Biochemist: A loop arginine stands out at the site on our target, a thioredoxin from the Bacteroidota/Chlorobiota group. The binder is a nanobody, and numbering runs sequentially along each chain.

The target reads: MATSVNETYSEIINGTTPVLVDFSAEWCGPCKMMAPILKELHGMLGSAVRILKIDVDRNPKLAAQYNISGVPTLILFQSGKVLWRQSGVMPANQLVKVIKQHAVLAA

The starting nanobody reads: DVQLQESGGGLVQAGGSLRLSCAASGSISGITTFGWWRQAPGKEREFVARISIDGSTKLADSVKGRFTISIDSAENTLALQMNRLKPEDTAVYYCFAEFLVNYWGQGTQVTVSS

Co-folded model of the target and the binder:
Amino acid sequence: MATSVNETYSEIINGTTPVLVDFSAEWCGPCKMMAPILKELHGMLGSAVRILKIDVDRNPKLAAQYNISGVPTLILFQSGKVLWRQSGVMPANQLVKVIKQHAVLAA
Amino acid sequence: DVQLQESGGGLVQAGGSLRLSCAASGSISGITTFGWWRQAPGKEREFVARISIDGSTKLADSVKGRFTISIDSAENTLALQMNRLKPEDTAVYYCFAEFLVNYWGQGTQVTVSS
């Protein structure tokens, strides 16, 4: 997968590897609960899924593009398509189920 | 598992320019923010600049109008263009990257002489 500092958000989302995006903010209490969950998820799925944590205050263009009205908001992408979206905290084991249900994972 | 390597530091006369680069290797696929901090002798490390995955940037007030942060597409590196350098800019400059944890480079020395 891409190893370049130059890789854009668009290039990541349009790739064949599923991407789970956590839109968050520093002022968001529940968002703090997602950090260990995303670390756990990363440990469970490794390179089969890309995880991006996107701060809405540091990335206002993306927050506007996806109409992020509350945080955390989780969006699953693959091949340029939104496969699933939900606001709120979700445990790692439930995220694994969602990803397997909606996306095609590499072996 | 991310490694950051700075380059481009050195000695420059006041009023001059210098361009720092930072190369990232390892598992960088989740990184959404890159940036620079600096530490002068005897002082605490201070924020200089950051660039986010949607291209948005922020610079410290002390360097606004003089420094520019960017992604160098030709080199596939993070860059910090430093113009109109002052002796007060003398410091070790550290590249950083944010994912689930923060990663730091080893630093590159910038010395601005009068």
């Amino acid at each position: 997968m891409a190893t370049s500092v130059n890789e854009t958000y668009s290039e990541i989302i349009n790739g064949t590897t599923p991407v789970l995006v956590d839109f968050s903010a520093e002022w968001c209490g529940p968002c703090k609960m997602m950090a260990p969950i995303l670390k756990e998820l990363h440990g469970m799925l490794g390179s089969a899924v890309r995880i991006l944590k996107i701060d809405v205050d540091r990335n206002p263009k993306l927050a506007a593009q996806y109409n992020i009205s509350g945080v955390p908001t989780l969006i699953l992408f693959q091949s340029g398509k939104v496969l699933w979206r939900q606001s709120g905290v979700m445990p790692a084991n439930q995220l694994v189920k969602v990803i397997k249900q909606h996306a095609v994972l590499a072996a | 598992d991310v490694q950051l390597q700075e380059s481009g530091g050195g000695l420059v006369q006041a009023g001059g320019s210098l361009r720092l680069s930072c190369a990232a290797s390892g598992s960088i696929s989740g990184i959404t923010t890159f940036g620079w901090w600096r530490q002068a002798p005897g002082k605490e490390r201070e924020f200089v600049a950051r660039i986010s995955i949607d291209g948005s940037t922020k610079l410290a007030d002390s360097v606004k109008g003089r420094f520019t942060i960017s992604i160098d597409s030709a080199e596939n590196t993070l860059a910090l263009q430093m113009n109109r350098l002052k002796p007060e800019d003398t410091a070790v400059y550290y590249c950083f990257a944010e994912f689930l944890v923060n990663y730091w480079g080893q630093g590159t020395q910038v010395t601005v002489s009068s």

Structural biologist: That is the target's R58, which forms a salt bridge with the binder's E98 and also lies near the binder's R50, a like charge. Every structure and effect here is computed, by comparing how predicted interfaces score, and none is measured.

Biochemist: The first variant pairs G30→N in CDR1 with S56→T in CDR2. G30 only grazes the target's I51 and L52, and S56 its R58, P60 and K61. What happens?

Structural biologist: The modelled interaction gets stronger. N30 rests against the target's I51 and hydrogen-bonds to its backbone, while T56 meets P60. An amide suits a strand's exposed backbone and a methyl suits a proline ring, but either change could be responsible. Both enter the baseline, the best design so far.

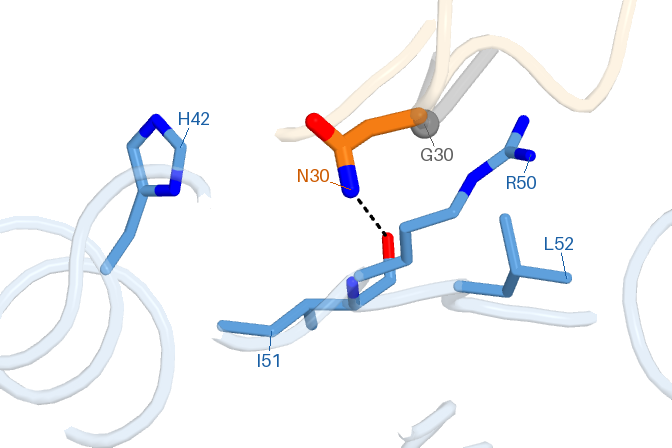
G30→N near the target's R50, I51 and L52, with the old side chain gray, the new one orange and target residues blue. Each close-up shows one of several predicted models, with close polar atoms joined by dashes; some don't hold up in repeat predictions, and the text doesn't count them.

Biochemist: In CDR3, F99 lies against the target's H42 and I51. What about F99→M?

Structural biologist: Predicted binding is much weaker. M99 merely brushes the target's K53. The binder's L100 leaves K39, and its N30 trades the backbone bond to I51 for contacts with the target's R50 and L52. A flexible chain may be a poor substitute for the flat ring.

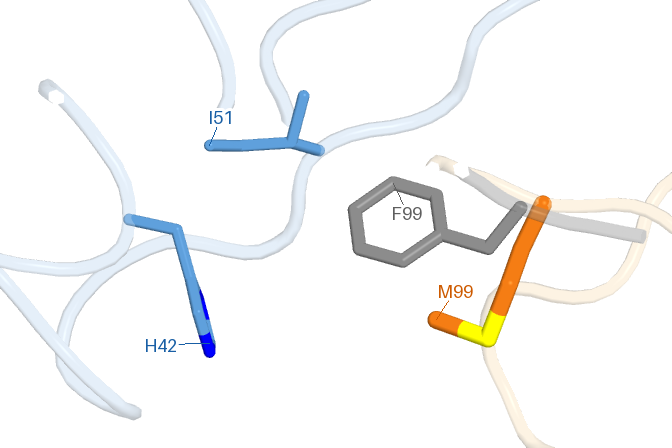
F99→M with the target's H42 and I51.

Biochemist: T32 in CDR1 touches the target's L52 and hydrogen-bonds to the backbone of K53. How does T32→I fare?

Structural biologist: The modelled interface deteriorates sharply. I32 still touches L52, but has no hydroxyl to bond with K53, and the binder's T56 loses P60. Both side chains are beta-branched, so the missing bond is the likely cause, though added bulk may contribute.

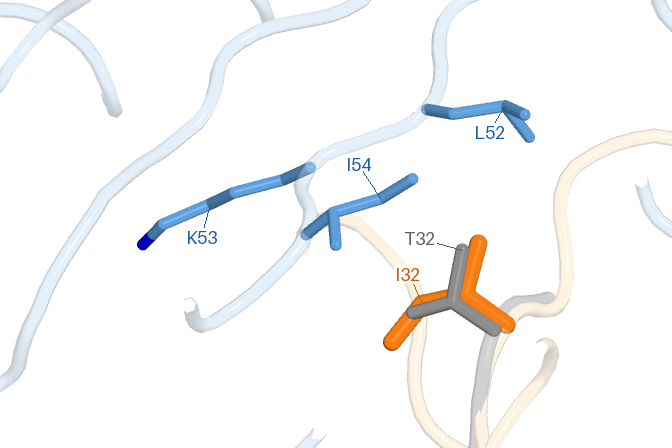
T32→I beside the target's L52, K53 and I54.

Biochemist: Back to F99, with its ring on the target's H42 and I51. And F99→I?

Structural biologist: That variant is far inferior by the score. Its placement on the target is too uncertain to read contacts from. Evidently, being hydrophobic is not enough at this position.

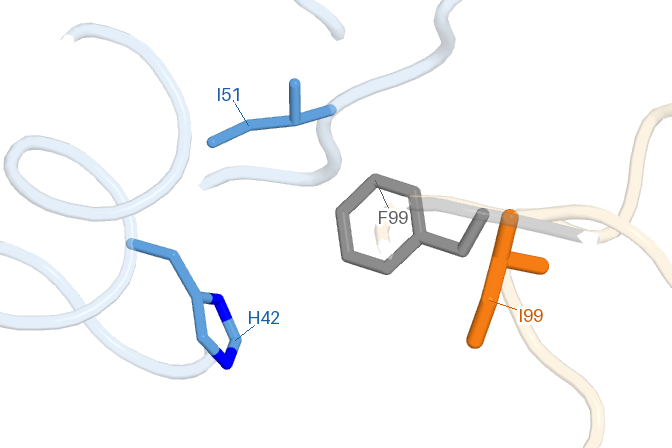
F99→I with the target's H42 and I51.

Biochemist: G26 in CDR1 has no consistent contact with the target. What does G26→F do?

Structural biologist: Computed binding goes down a long way. The ring only skims the target's A2. The binder's N30 gains L52, but its I28 loses S4 and its S73 loses a backbone hydrogen bond to N6. Perhaps the loop needs glycine's freedom to position its neighbours.

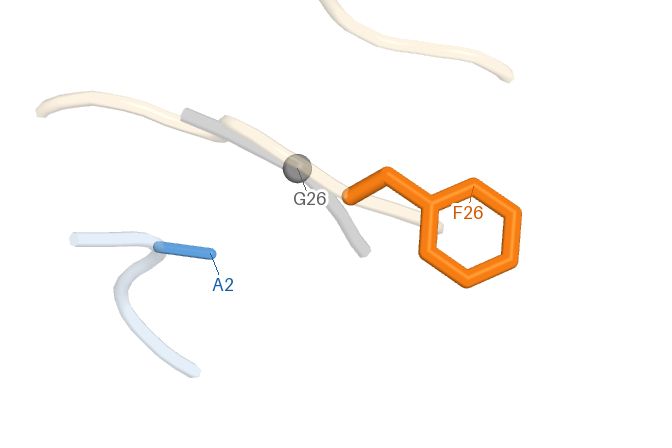
G26→F near the target's A2.

Biochemist: F34, also in CDR1, sits against the target's V5. What comes of F34→Y?

Structural biologist: The modelled interface improves, and Y34 joins the baseline. It keeps the contact with V5 and shows no new hydrogen bond, so the contacts don't explain the gain. The hydroxyl might suit a partly exposed spot.

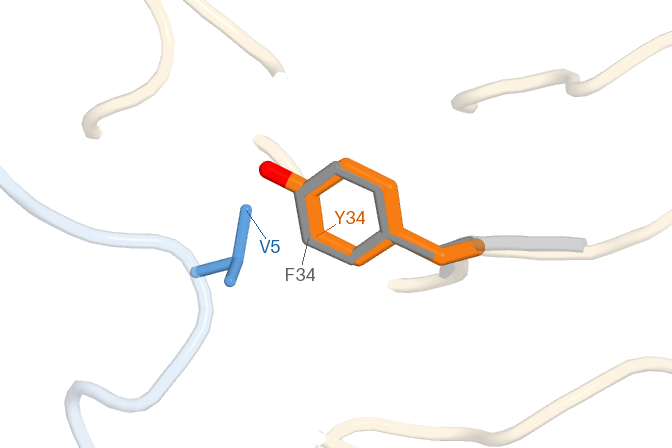
F34→Y against the target's V5.

Biochemist: Next come S29→I and D54→E together. S29 touches the target's T3 and bonds to its R50 through the binder's backbone. D54, in CDR2, nestles among the target's N59, K61 and L62, hydrogen-bonding to N59 and to the backbone of the other two.

Structural biologist: Predicted binding is weaker. I29 keeps the backbone bond and touches the target's A2 and R50, while E54 retains the aspartate's contacts. Nearby, the binder's T33 gains a bond to R58 and its S52 one to N59, but I53 loses its bond to N59 and T56 leaves P60. The longer acid may displace CDR2, although the two changes can't be separated.

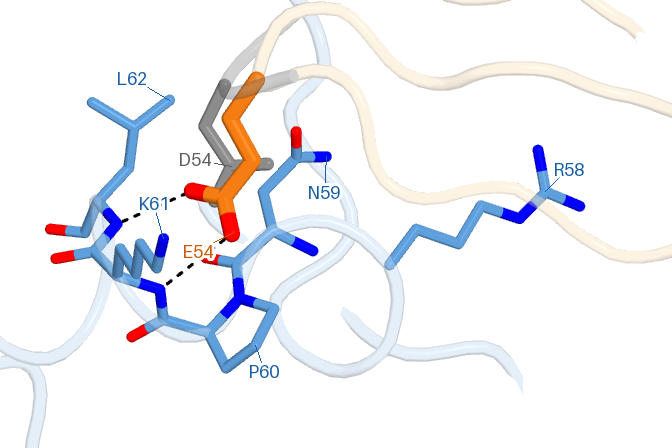
D54→E beside the target's loop, from R58 to L62.

Biochemist: In the current baseline, F99 leans on the target's I51. What about F99→G?

Structural biologist: Computed binding goes up, so G99 is carried forward. It hardly reaches the target's K53, but the binder's L100 now meets H42, and V101 takes over K39 from it. The binder's S29 and N30 give up packing against T3 and I51. Since methionine and isoleucine do so poorly, I suspect glycine's backbone flexibility lets CDR3 resettle on the helix.

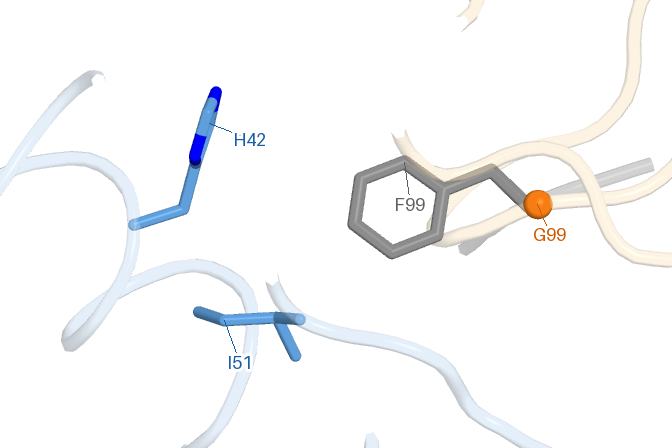
F99→G with the target's H42 and I51.

Biochemist: Now D54→S with G99→A. D54 holds the target's N59, K61 and L62, while G99 just grazes K53.

Structural biologist: The modelled interaction gets much weaker. A99 also just grazes K53. S54 bonds to N59 and touches L62, but the bonds to the K61 and L62 backbone vanish. The binder's S52 switches its bond from R58 to N59, and its I53 loses the bond to N59. Serine probably can't replace the carboxylate, but the alanine may share the blame.

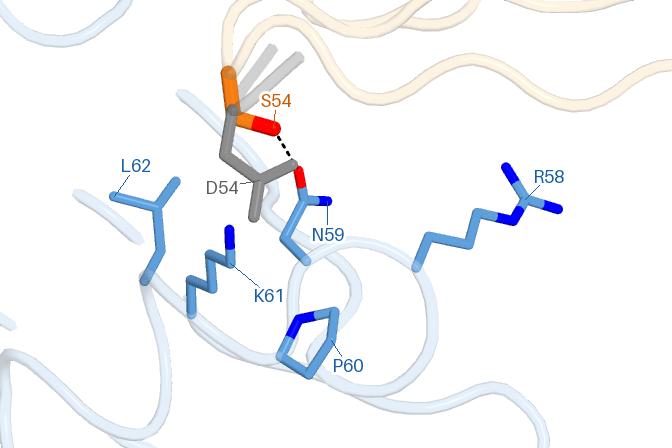
D54→S beside the target's N59, K61 and L62.

Biochemist: S52 in CDR2 hydrogen-bonds to the backbone of the target's R58. What follows from S52→A?

Structural biologist: Predicted binding is about the same. A52 gives up the bond and rests against R58, so the hydroxyl seems dispensable. The baseline keeps serine.

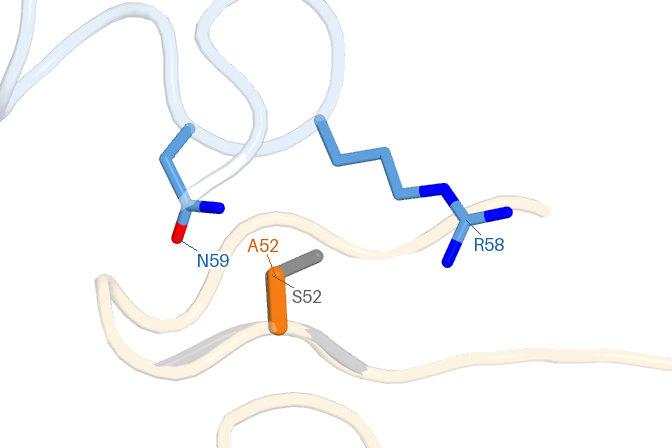
S52→A near the target's R58 and N59.

Biochemist: And S52→T, starting from that same bond to the target's R58?

Structural biologist: The variant is level with the baseline by the score and is not adopted. T52 keeps the bond, touches R58 and adds a bond to N59, while the binder's I53 loses its own bond to N59. Gains and losses may cancel.

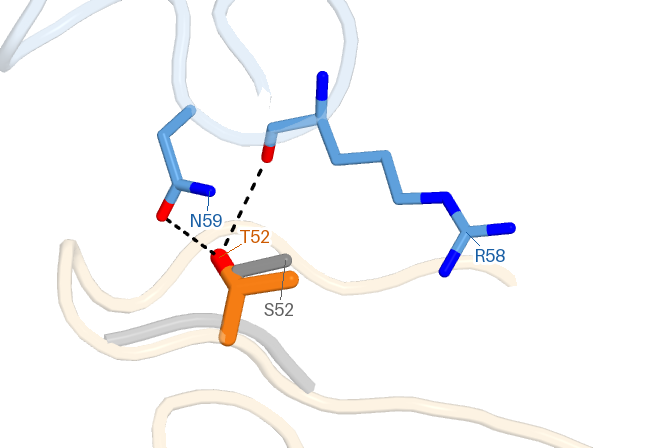
S52→T near the target's R58 and N59.

Biochemist: S29 now lies against the target's R50 and bonds to it through its own backbone. How does S29→R do?

Structural biologist: Computed binding holds steady, and serine stays. R29 preserves the backbone bond, touches the target's S47 and R50, and bonds to the backbone of V49. It also brings a positive charge near that arginine, which could offset the added contacts.

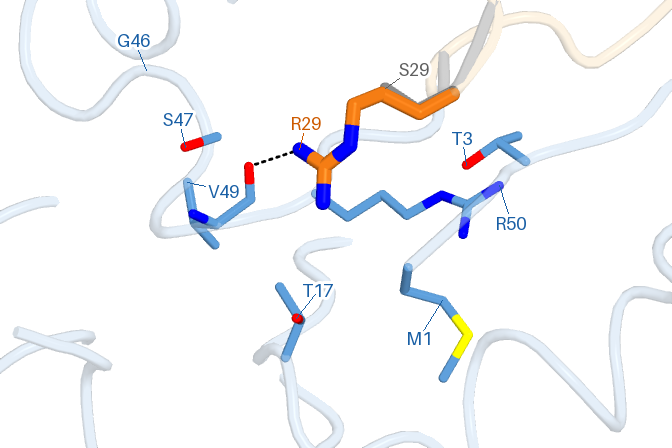
S29→R among the target's S47, V49 and R50.

Biochemist: What about D54→Q alone, with the aspartate bonded to the target's N59 and the backbone of K61 and L62?

Structural biologist: The modelled interface deteriorates greatly. Q54 touches the target's Y9 and L62 but makes none of those bonds. The binder's S52 and I53 lose their bonds to R58 and N59, and new ones from I53 to Y9 and from N76 to V5 don't compensate. Glutamate keeps the aspartate's bonds while serine and glutamine don't, which suggests this backbone wants a carboxylate.

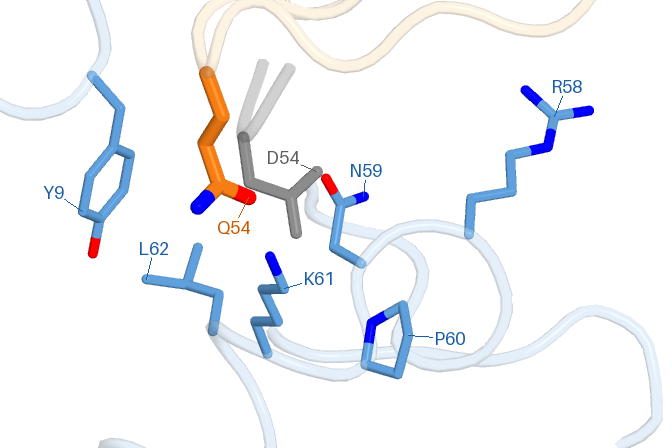
D54→Q with the target's Y9, N59, K61 and L62.

Biochemist: Take S29 again, touching and backbone-bonded to the target's R50. What does S29→G give?

Structural biologist: The modelled interaction is essentially unchanged, as is the baseline. G29 loses the packing but retains the backbone bond, like every residue tried here. The side chain appears to matter little.

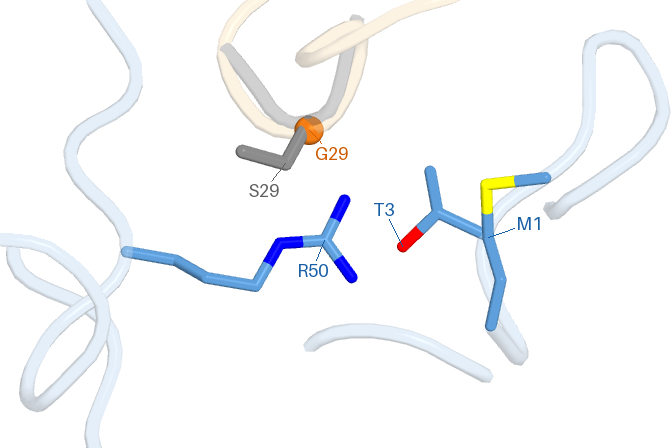
S29→G near the target's T3 and R50.

Biochemist: And G99→A by itself, where glycine scarcely meets the target's K53?

Structural biologist: Predicted binding is weaker. A99 has no lasting target contact. The binder's S29 and N30 regain T3 and I51, but S29 no longer rests on the target's R50, I53 leaves I54, and L100 leaves H42. Even a methyl may restrict CDR3. The drop is smaller than in the pair with D54→S, which suggests the serine does harm of its own.

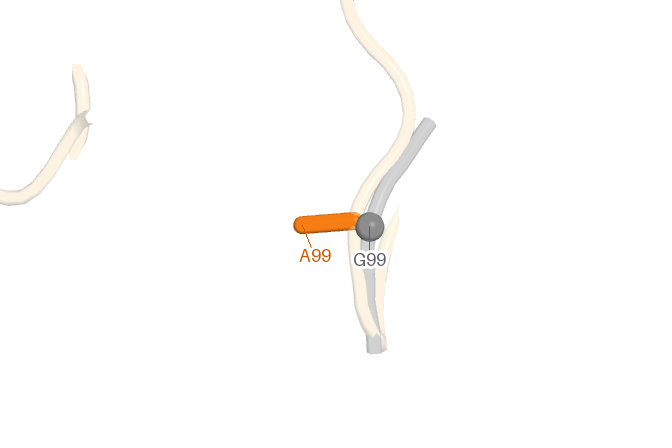
G99→A, with no target residue close enough to be drawn.

Biochemist: I53 in CDR2 sits against the target's Y9 and I54, with a backbone bond to N59. What about I53→M?

Structural biologist: Computed binding hardly moves, so isoleucine remains. M53 keeps Y9 and the backbone bond, and exchanges the target's I54 for I12, L52 and L62, while the binder's S52 gains contact with R58. This hydrophobic patch seems to accept either shape.

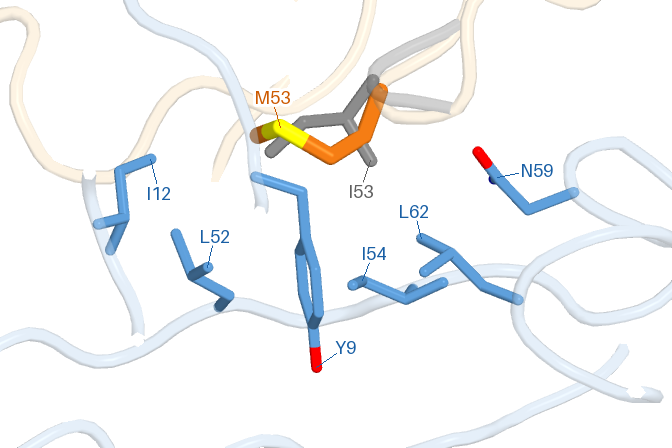
I53→M among the target's Y9, I12, L52, I54, N59 and L62.

Biochemist: Which design is best overall?

Structural biologist: The one carrying G30→N, F34→Y, S56→T and F99→G. It is far superior to the start by the score, and its interface is confidently predicted.

Its sequence is: DVQLQESGGGLVQAGGSLRLSCAASGSISNITTYGWWRQAPGKEREFVARISIDGTTKLADSVKGRFTISIDSAENTLALQMNRLKPEDTAVYYCFAEGLVNYWGQGTQVTVSS

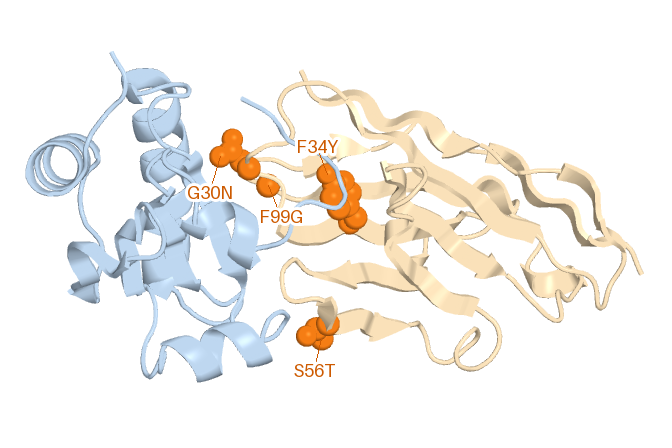
The final complex, with the target pale blue, the binder pale orange and side chains that differ from the start as orange spheres.

Biochemist: So what does this target want from a binder?

Structural biologist: The predictions favor short polar side chains that reach its backbone: the binder's T32 for K53 and its D54 for K61 and L62. The binder's N30, bonding to I51, and T56, against P60, are favored as a pair. The binder's E98 pairs with R58, though no variant tests it.

For packing, they favor tyrosine at binder position 34 against the target's V5, and isoleucine or methionine at 53 against Y9. Glycine does best at 99, apparently letting the binder's L100 and V101 cover the helix at L38, K39 and H42. Binder positions 29 and 52 tolerate the single changes tried, with no predicted gain.

They argue against phenylalanine at 26, isoleucine at 32, a neutral replacement for D54, and alanine, methionine or isoleucine at 99.